Substitutions in a minibinder against a CinA family protein

The target was a CinA family protein from Chloroflexota.

Target sequence: MTSLEERIVAGYTARGLTLALAETDTGGLAGYRITNVPGSSKVFLGSVVAYSNRVKVAVLGVPDTLLRAHGAVSAECALAMAEAVRRLLGADVGVAATGIAGPTGGTAEKPVGTVFVAISRAGERRAERRTLSGDRLAVRAAFAEAMLRLAAGVLDG

Starting binder sequence: MVKFKKKPYDEDGNRFTNTLTYPDDDDFGLYAIGNYRLIKYDGWLSIYEEDEDGLLDPLALLEVDDDDDEDDIRDYIRKYFGEEFPDFELERLR

The two are predicted to dock like this:
Amino acid sequence: MTSLEERIVAGYTARGLTLALAETDTGGLAGYRITNVPGSSKVFLGSVVAYSNRVKVAVLGVPDTLLRAHGAVSAECALAMAEAVRRLLGADVGVAATGIAGPTGGTAEKPVGTVFVAISRAGERRAERRTLSGDRLAVRAAFAEAMLRLAAGVLDG
Amino acid sequence: MVKFKKKPYDEDGNRFTNTLTYPDDDDFGLYAIGNYRLIKYDGWLSIYEEDEDGLLDPLALLEVDDDDDEDDIRDYIRKYFGEEFPDFELERLR
């Protein structure tokens, strides 16, 4: 059975595509999974771990006005991060996630396990909400999985 | 009118609702799938879930073409949200 990250590396290699990630609560887990695959350097340019809002602004250039208007855990922020990391690293595909891994920080509207994942590439810019379950480590792993599924979805087209 | 869910409270602890005012614009479209609301405007399709209080929770945002029609929107739903909406009717509300 071929892992998700093996599919990404093989498929992006075959199409001559590159990938960049903007990670938050995952702390590098998505990039870690990709780099476990031999040959990933042909595809994966890197991750920016924008854990704080200051890093989102200072490194990725997410507008401070966007963060004030929508918050960091939002479709708008996720999309801005995906676009920003794609542009910053010069990748064909940018993928981002921003969410609430817990055990605290959730609200009734955005409970623990809420994540927005986004993709930016030629012809496709979108963000989606997911609500995922588990303790903090399980939620972080699920956020990373959601990012990789979005990146792999490029190959289904 | 489109209402968005917001979490402020007044002095008595009551929730507020935001009502968005939008221009009378040929590009604007409001659609429904059951209790979901889809807003097509300014090159974006925004998808919300309406809760029991009539407030909208954001679920998705995707870039679309200004001249996309209802059939294009149906195609987007099948492509990106087929698991969420395996069987759906899209209704234009405005």
């Amino acid at each position: 059975m071929t892992s998700l990250e093996e599919r990404i590396v093989a498929g992006y290699t075959a199409r001559g595509l590159t990938l960049a990630l903007a990670e938050t609560d995952t702390g590098g887990l998505a990039g870690y999974r990709i780099t476990n695959v031999p040959g990933s350097s042909k595809v994966f340019l890197g991750s920016v771990v924008a854990y704080s809002n200051r890093v989102k602004v200072a490194v990725l250039g997410v507008p401070d006005t966007l963060l004030r208007a929508h918050g960091a855990v939002s479709a708008e922020c996720a999309l801005a991060m995906a676009e920003a990391v794609r542009r910053l690293l010069g990748a064909d595909v940018g993928v981002a996630a921003t969410g609430i891994a817990g055990p605290t920080g959730g609200t009734a509207e955005k409970p623990v396990g809420t994540v927005f994942v986004a993709i930016s590439r030629a012809g496709e810019r979108r963000a989606e909400r997911r609500t995922l379950s588990g303790d903090r480590l399980a939620v972080r792993a699920a956020f990373a999985e959601a990012m990789l599924r979005l990146a792999a979805g490029v190959l289904d087209g | 009118m489109v209402k968005f869910k917001k979490k402020p409270y007044d002095e008595d602890g009551n929730r507020f609702t935001n009502t968005l005012t939008y221009p009378d614009d040929d590009d604007f479209g409001l659609y429904a799938i059951g209790n979901y609301r889809l807003i097509k405007y300014d090159g974006w399709l925004s998808i919300y879930e309406e809760d029991e209080d009539g407030l909208l929770d954001p679920l998705a945002l995707l870039e679309v073409d200004d001249d996309d029609d209802e059939d294009d929107i149906r195609d987007y739903i099948r492509k990106y949200f087929g698991e969420e909406f395996p069987d759906f009717e899209l209704e234009r509300l405005r």

All structures and binding outcomes here were predicted by computation rather than measured.

The first trial combined K7F and P58A in the starting binder, where K7 rested against target E109 and P58 grazed target F116 and R129. The complex was predicted to form less readily. No reliable pose emerged, and the effects of the two substitutions could not be separated.

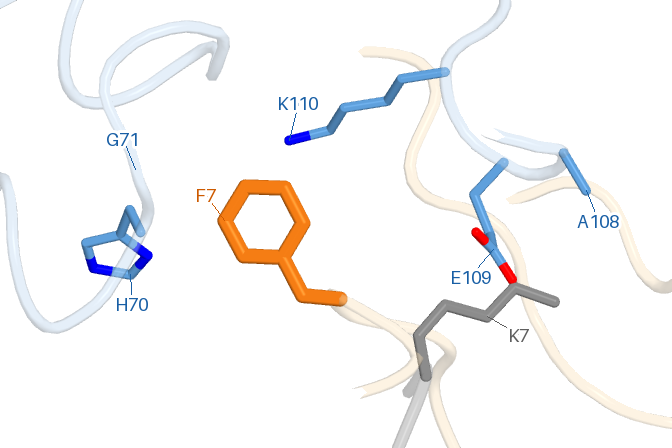
K7F overlaid on the earlier pose, with the old side chain gray, the new one orange, and target H70, G71 and A108–K110 blue. In every panel, a dashed line is a polar contact in that particular model; the text counts only contacts that most of the models share.

The second trial made K7L alone, replacing the same first-strand lysine beside target E109. The binder's modelled hold loosened, leaving no dependable pose. Both phenylalanine and leucine removed a positive charge near a glutamate, which may explain the two results.

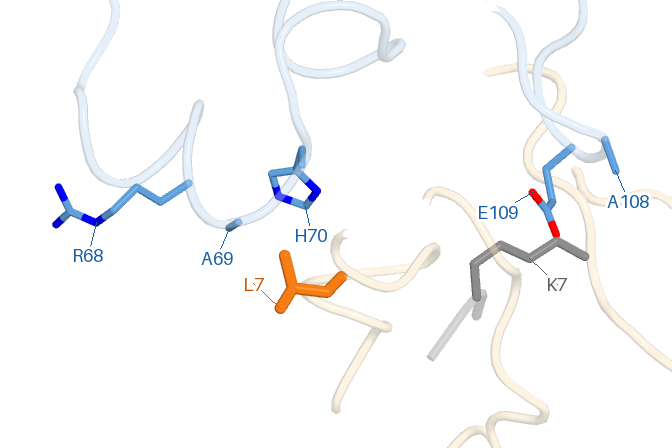
K7L overlaid on the earlier pose, near target H70, A108 and E109.

Next came E63M, in the binder's sixth strand. E63 met target R125 through a backbone hydrogen bond, packing and a salt bridge. The substitution lost heavily in predicted binding. Its pose was uncertain, but methionine could not have kept the charge pairing.

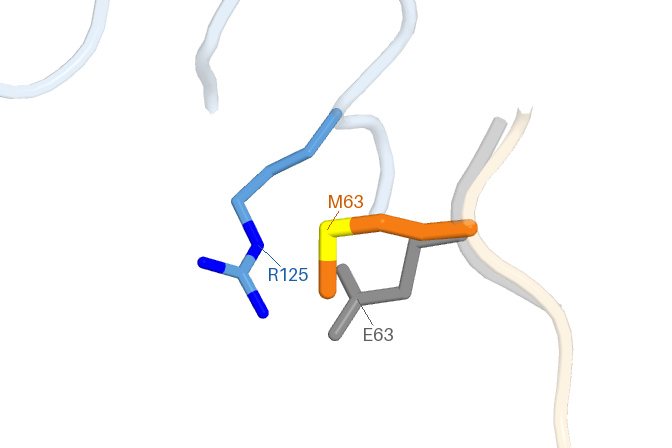
E63M overlaid on the earlier pose, beside target R125.

E63L replaced the same partner of target R125 with a branched side chain. Computed affinity fell far below that of the current lead, still the starting design. Again no pose was trustworthy, suggesting that hydrophobic packing could not stand in for the carboxylate.

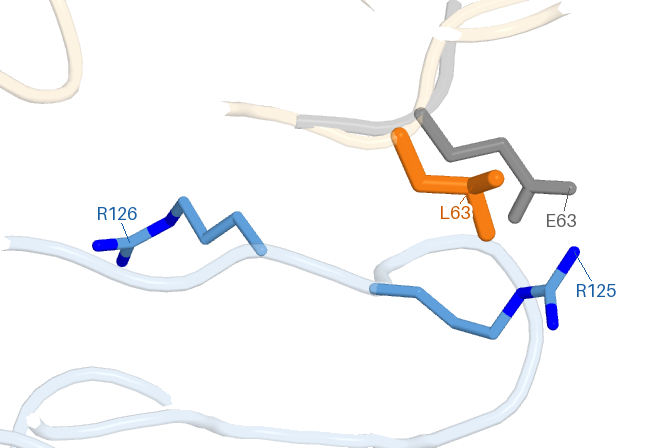
E63L overlaid on the earlier pose, near target R125 and R126.

L62F enlarged the neighboring binder leucine, which lay against target R126. In short, much worse binding was expected. The binder could not be placed with confidence; perhaps the rigid ring fitted poorly where leucine had sat.

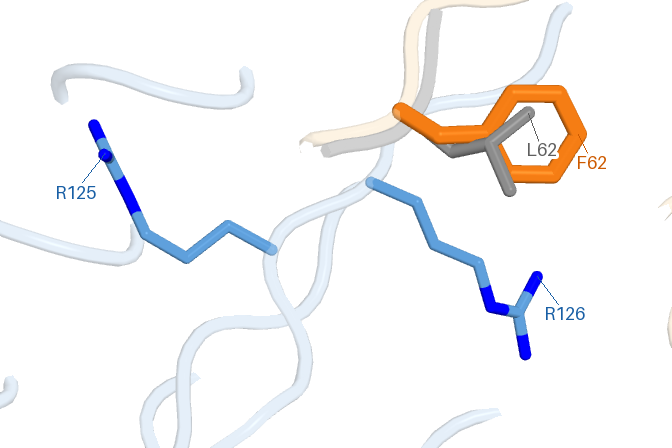
L62F beside target R125 and R126.

The sixth trial paired P8R, in the binder's first strand, with E11R in the following loop. Neither original residue touched the target consistently. The pair greatly strengthened predicted binding and became the current lead. The binder shifted, with R8 lying against target H70 and G71, and R11 brushing the target around Y51, N53 and V73. Binder K6 gained a hydrogen bond to target H70 and a salt bridge to E76, and binder N18 bonded to the backbone of target A69, although binder F81 left target E128. Removing proline may have freed the strand to settle against these target loops, but neither substitution was tested alone.

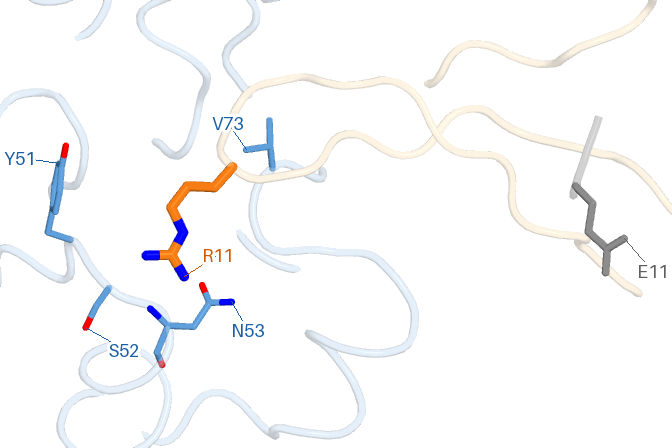
E11R near target Y51, S52, N53 and V73, with the old binder overlaid on the new pose.

On this background, D42N was combined with E63M. Binder loop residue D42 had no lasting target contact, while E63 still paired with target R125. The complex was predicted to form far less readily, and no credible pose resulted. Given the earlier E63M result, loss of the salt bridge was the likelier cause.

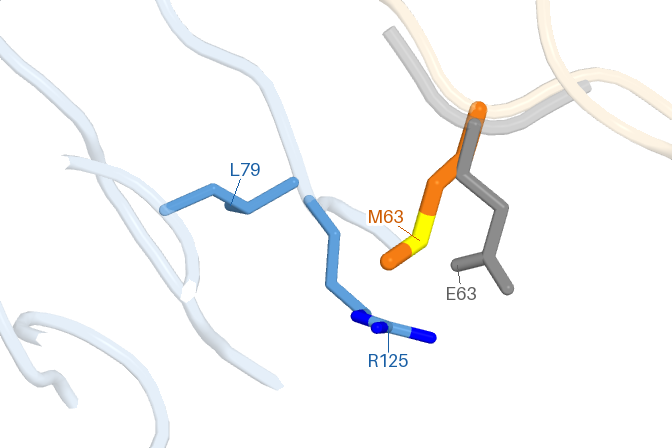
E63M overlaid on the earlier pose, near target L79 and R125.

R11L and L62E then changed the arginine that skimmed the target's Y51 loop and the leucine resting on target R126. The modelled hold loosened sharply. Without a reliable pose the cause remained unclear, though offering R126 an opposite charge evidently did not rescue the pair.

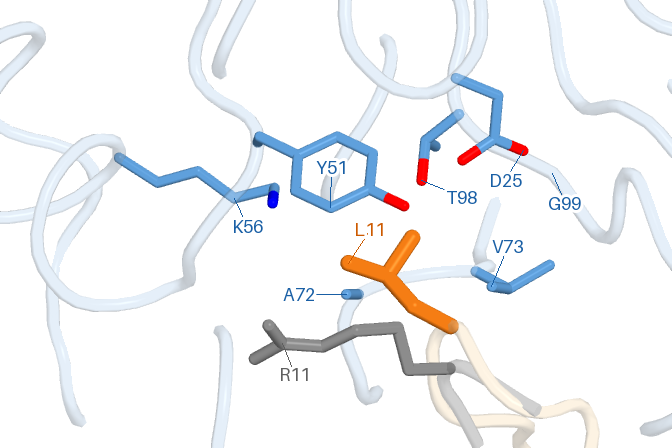
R11L near target D25, Y51, K56 and V73.

The ninth trial combined Y9L with R11W. Both original residues made only glancing contacts, Y9 with target G71, V73, I100 and R129, and R11 around target Y51. The pair lost ground in predicted binding. Neither new side chain engaged the target steadily, and binder R8 slipped off target G71. Hydrophobic bulk alone seemed insufficient here.

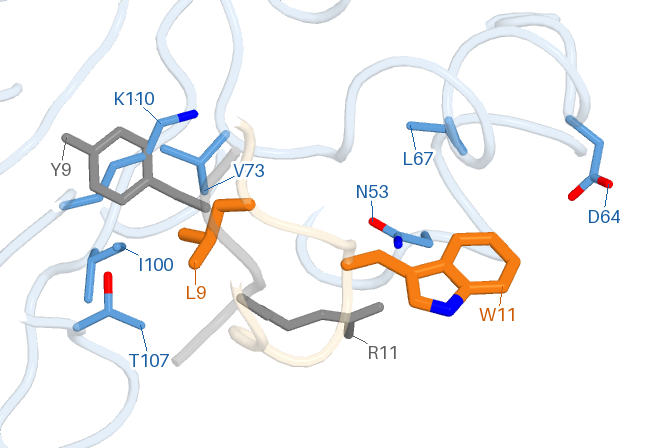
Y9L and R11W, with target N53, V73, I100 and K110.

F16Y added a hydroxyl to a second-strand binder residue with no regular target contact. Computed affinity improved, and this variant, retaining both arginines, became the current lead. Y16 made no steady contact either, but binder R15 now lay against target E109 and formed a backbone hydrogen bond with it. The benefit was probably indirect, perhaps through positioning of the strand.

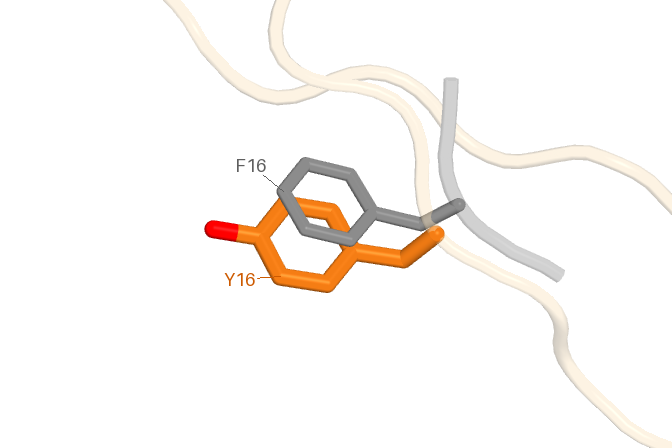
F16Y, with no target residue near enough to draw.

R8H and Y80D followed. Binder R8 lay against target H70 and G71, and Y80, in the binder's helix, against target E124 and R126. The prediction, in brief, was much worse binding. H8 kept only the H70 contact, while D80 formed a salt bridge with target R126 but sat near the like-charged E124. Contacts that binder Y9 now made in the current lead, with target A72 and V73, disappeared, as did the bond from binder R15 to target E109. Shorter reach at position 8 and repulsion at 80 could both have contributed.

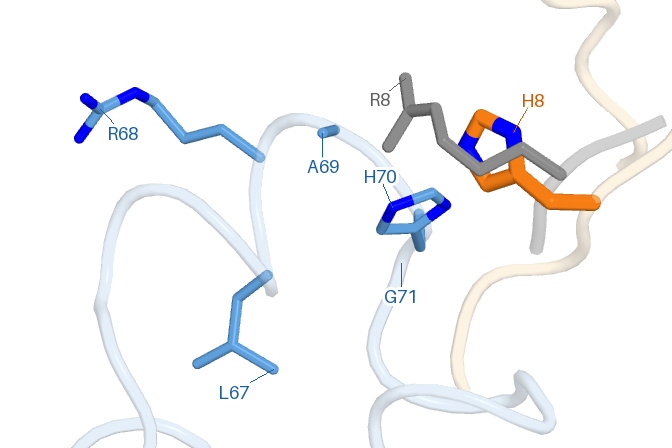
R8H beside target L67–G71.

Y9L was then tried alone. In the current lead, Y9 formed backbone hydrogen bonds with target A72 and V73 and nestled against V73, I100 and P111. The substitution greatly weakened predicted binding. L9 touched only target K110. Binder R8 and R11 found new partners, but R11 also approached the positive target K56, and the links from binder R15 and E49 to target E109 and R129 lost a backbone bond and a salt bridge, respectively. The aromatic ring probably held its strand in place.

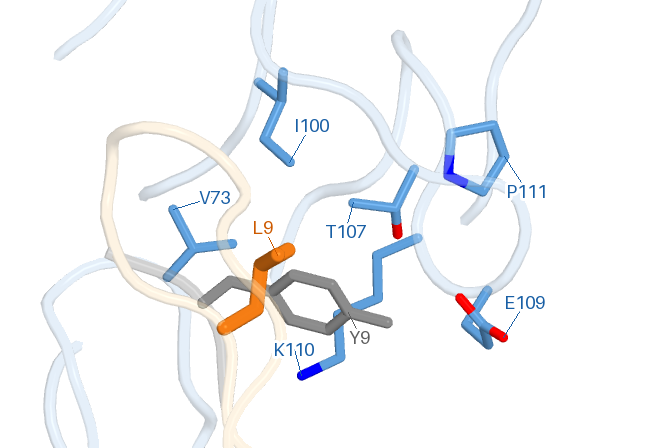
Y9L among target V73, I100, K110 and P111.

L61Y altered a sixth-strand leucine that contacted the target helix at A75 and E76 and paired with the backbone of target A127. The complex was expected to form far less readily. Y61 kept those contacts, reached target L79 and hydrogen-bonded to E76, yet binder Y9 lost its grip on target A72 and V73. The larger ring apparently gained local contacts at the expense of the wider fit.

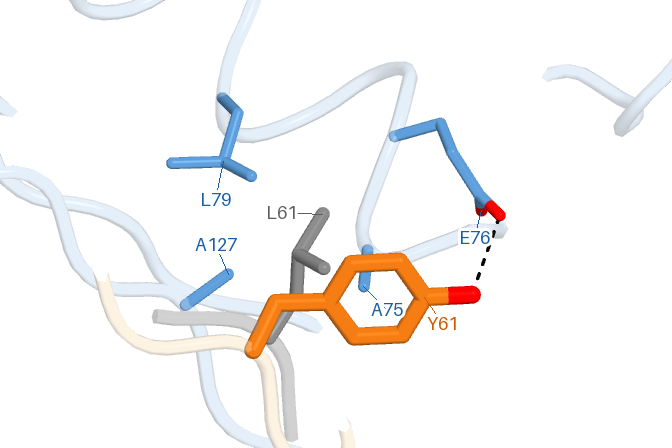
L61Y beside target A75, E76, L79 and A127.

R8P restored the original proline in place of the arginine lying on target H70 and G71. The predicted hold became far looser. P8 made no sustained contact, the binder shifted, and its Y9 parted from target A72 and V73. This reversal showed that R8 mattered even with R11 present, plausibly through both its long side chain and a backbone better suited to a strand.

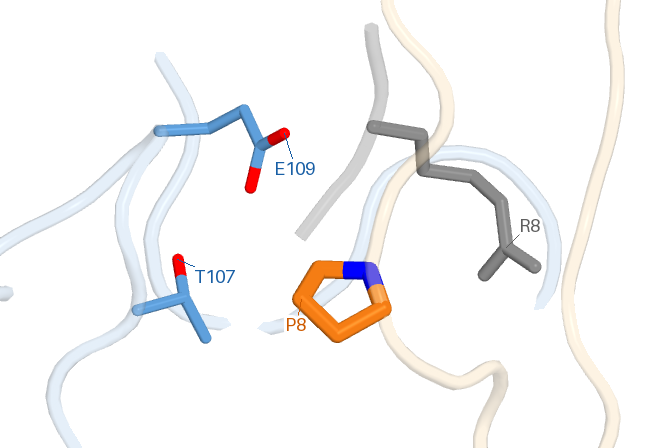
R8P with target T107 and E109, the old binder overlaid on the new pose.

P58F replaced a binder proline that now sat against target F116 and hydrogen-bonded through its backbone to target R129. It lost by a wide margin in modelled binding. F58 contacted target A75, F116 and R129, but the pose moved, separating binder K6 and R8 from target H70 and breaking binder Y9's bond to target A72. Extra bulk on the sixth strand again seemed to dislodge the first.

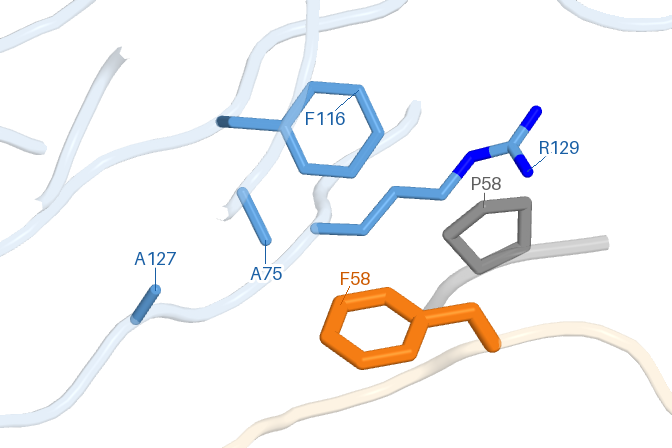
P58F among target A75, F116, A127 and R129.

The sixteenth trial joined D53E, at a binder loop position without stable target contact, to E63M, at the partner of target R125. Computed affinity dropped far below that of the current lead. E53 remained unengaged. M63 kept the backbone bond and touched target G123 and R125, but the salt bridge was gone, and binder Y9 lost its bonds to target A72 and V73. As in every trial at position 63, the missing charge was a likely cause.

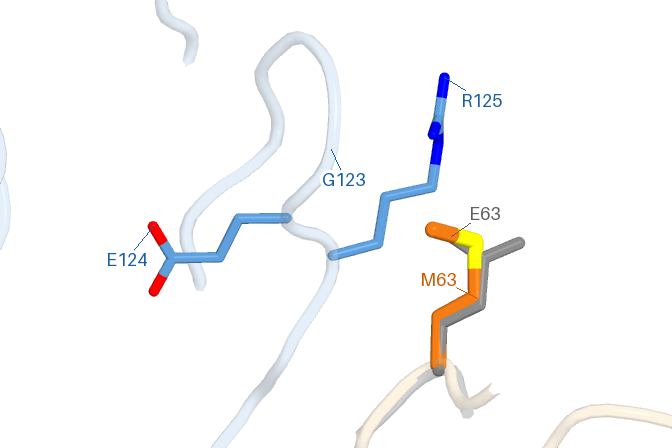
E63M beside target G123, E124 and R125.

The best design overall carried P8R, E11R and F16Y, and was predicted to bind far better than the start, with a confidently modelled interface.

Final binder sequence: MVKFKKKRYDRDGNRYTNTLTYPDDDDFGLYAIGNYRLIKYDGWLSIYEEDEDGLLDPLALLEVDDDDDEDDIRDYIRKYFGEEFPDFELERLR

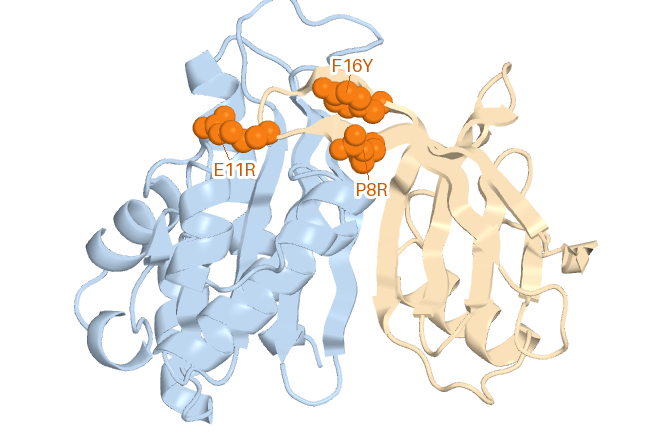
The final complex, with the target pale blue, the binder pale orange, and side chains differing from the start as orange spheres.

The predictions favored a binder that held two parts of this target at once. Along the target's R125–R129 strand, binder L59, L61 and E63 supplied backbone pairing. The preferred side chains were a compact proline at 58, leucines at 61 and 62, and a negative charge at 63. Binder W44 and Y80 added aromatic packing, while E49 and D57 paired with target R129.

At the target's loops, the predictions favored a long arginine at binder position 8 against target H70 and G71, and tyrosine at 9 against target V73, I100 and P111. Binder K6, R11, R15 and N18 added polar contacts, and tyrosine at 16 seemed to help indirectly. The models disfavored hydrophobic replacements at 7 and 63, proline at 8, leucine at 9, and aromatic rings at 58, 61 and 62. New local contacts did not compensate for unseating the binder's first strand.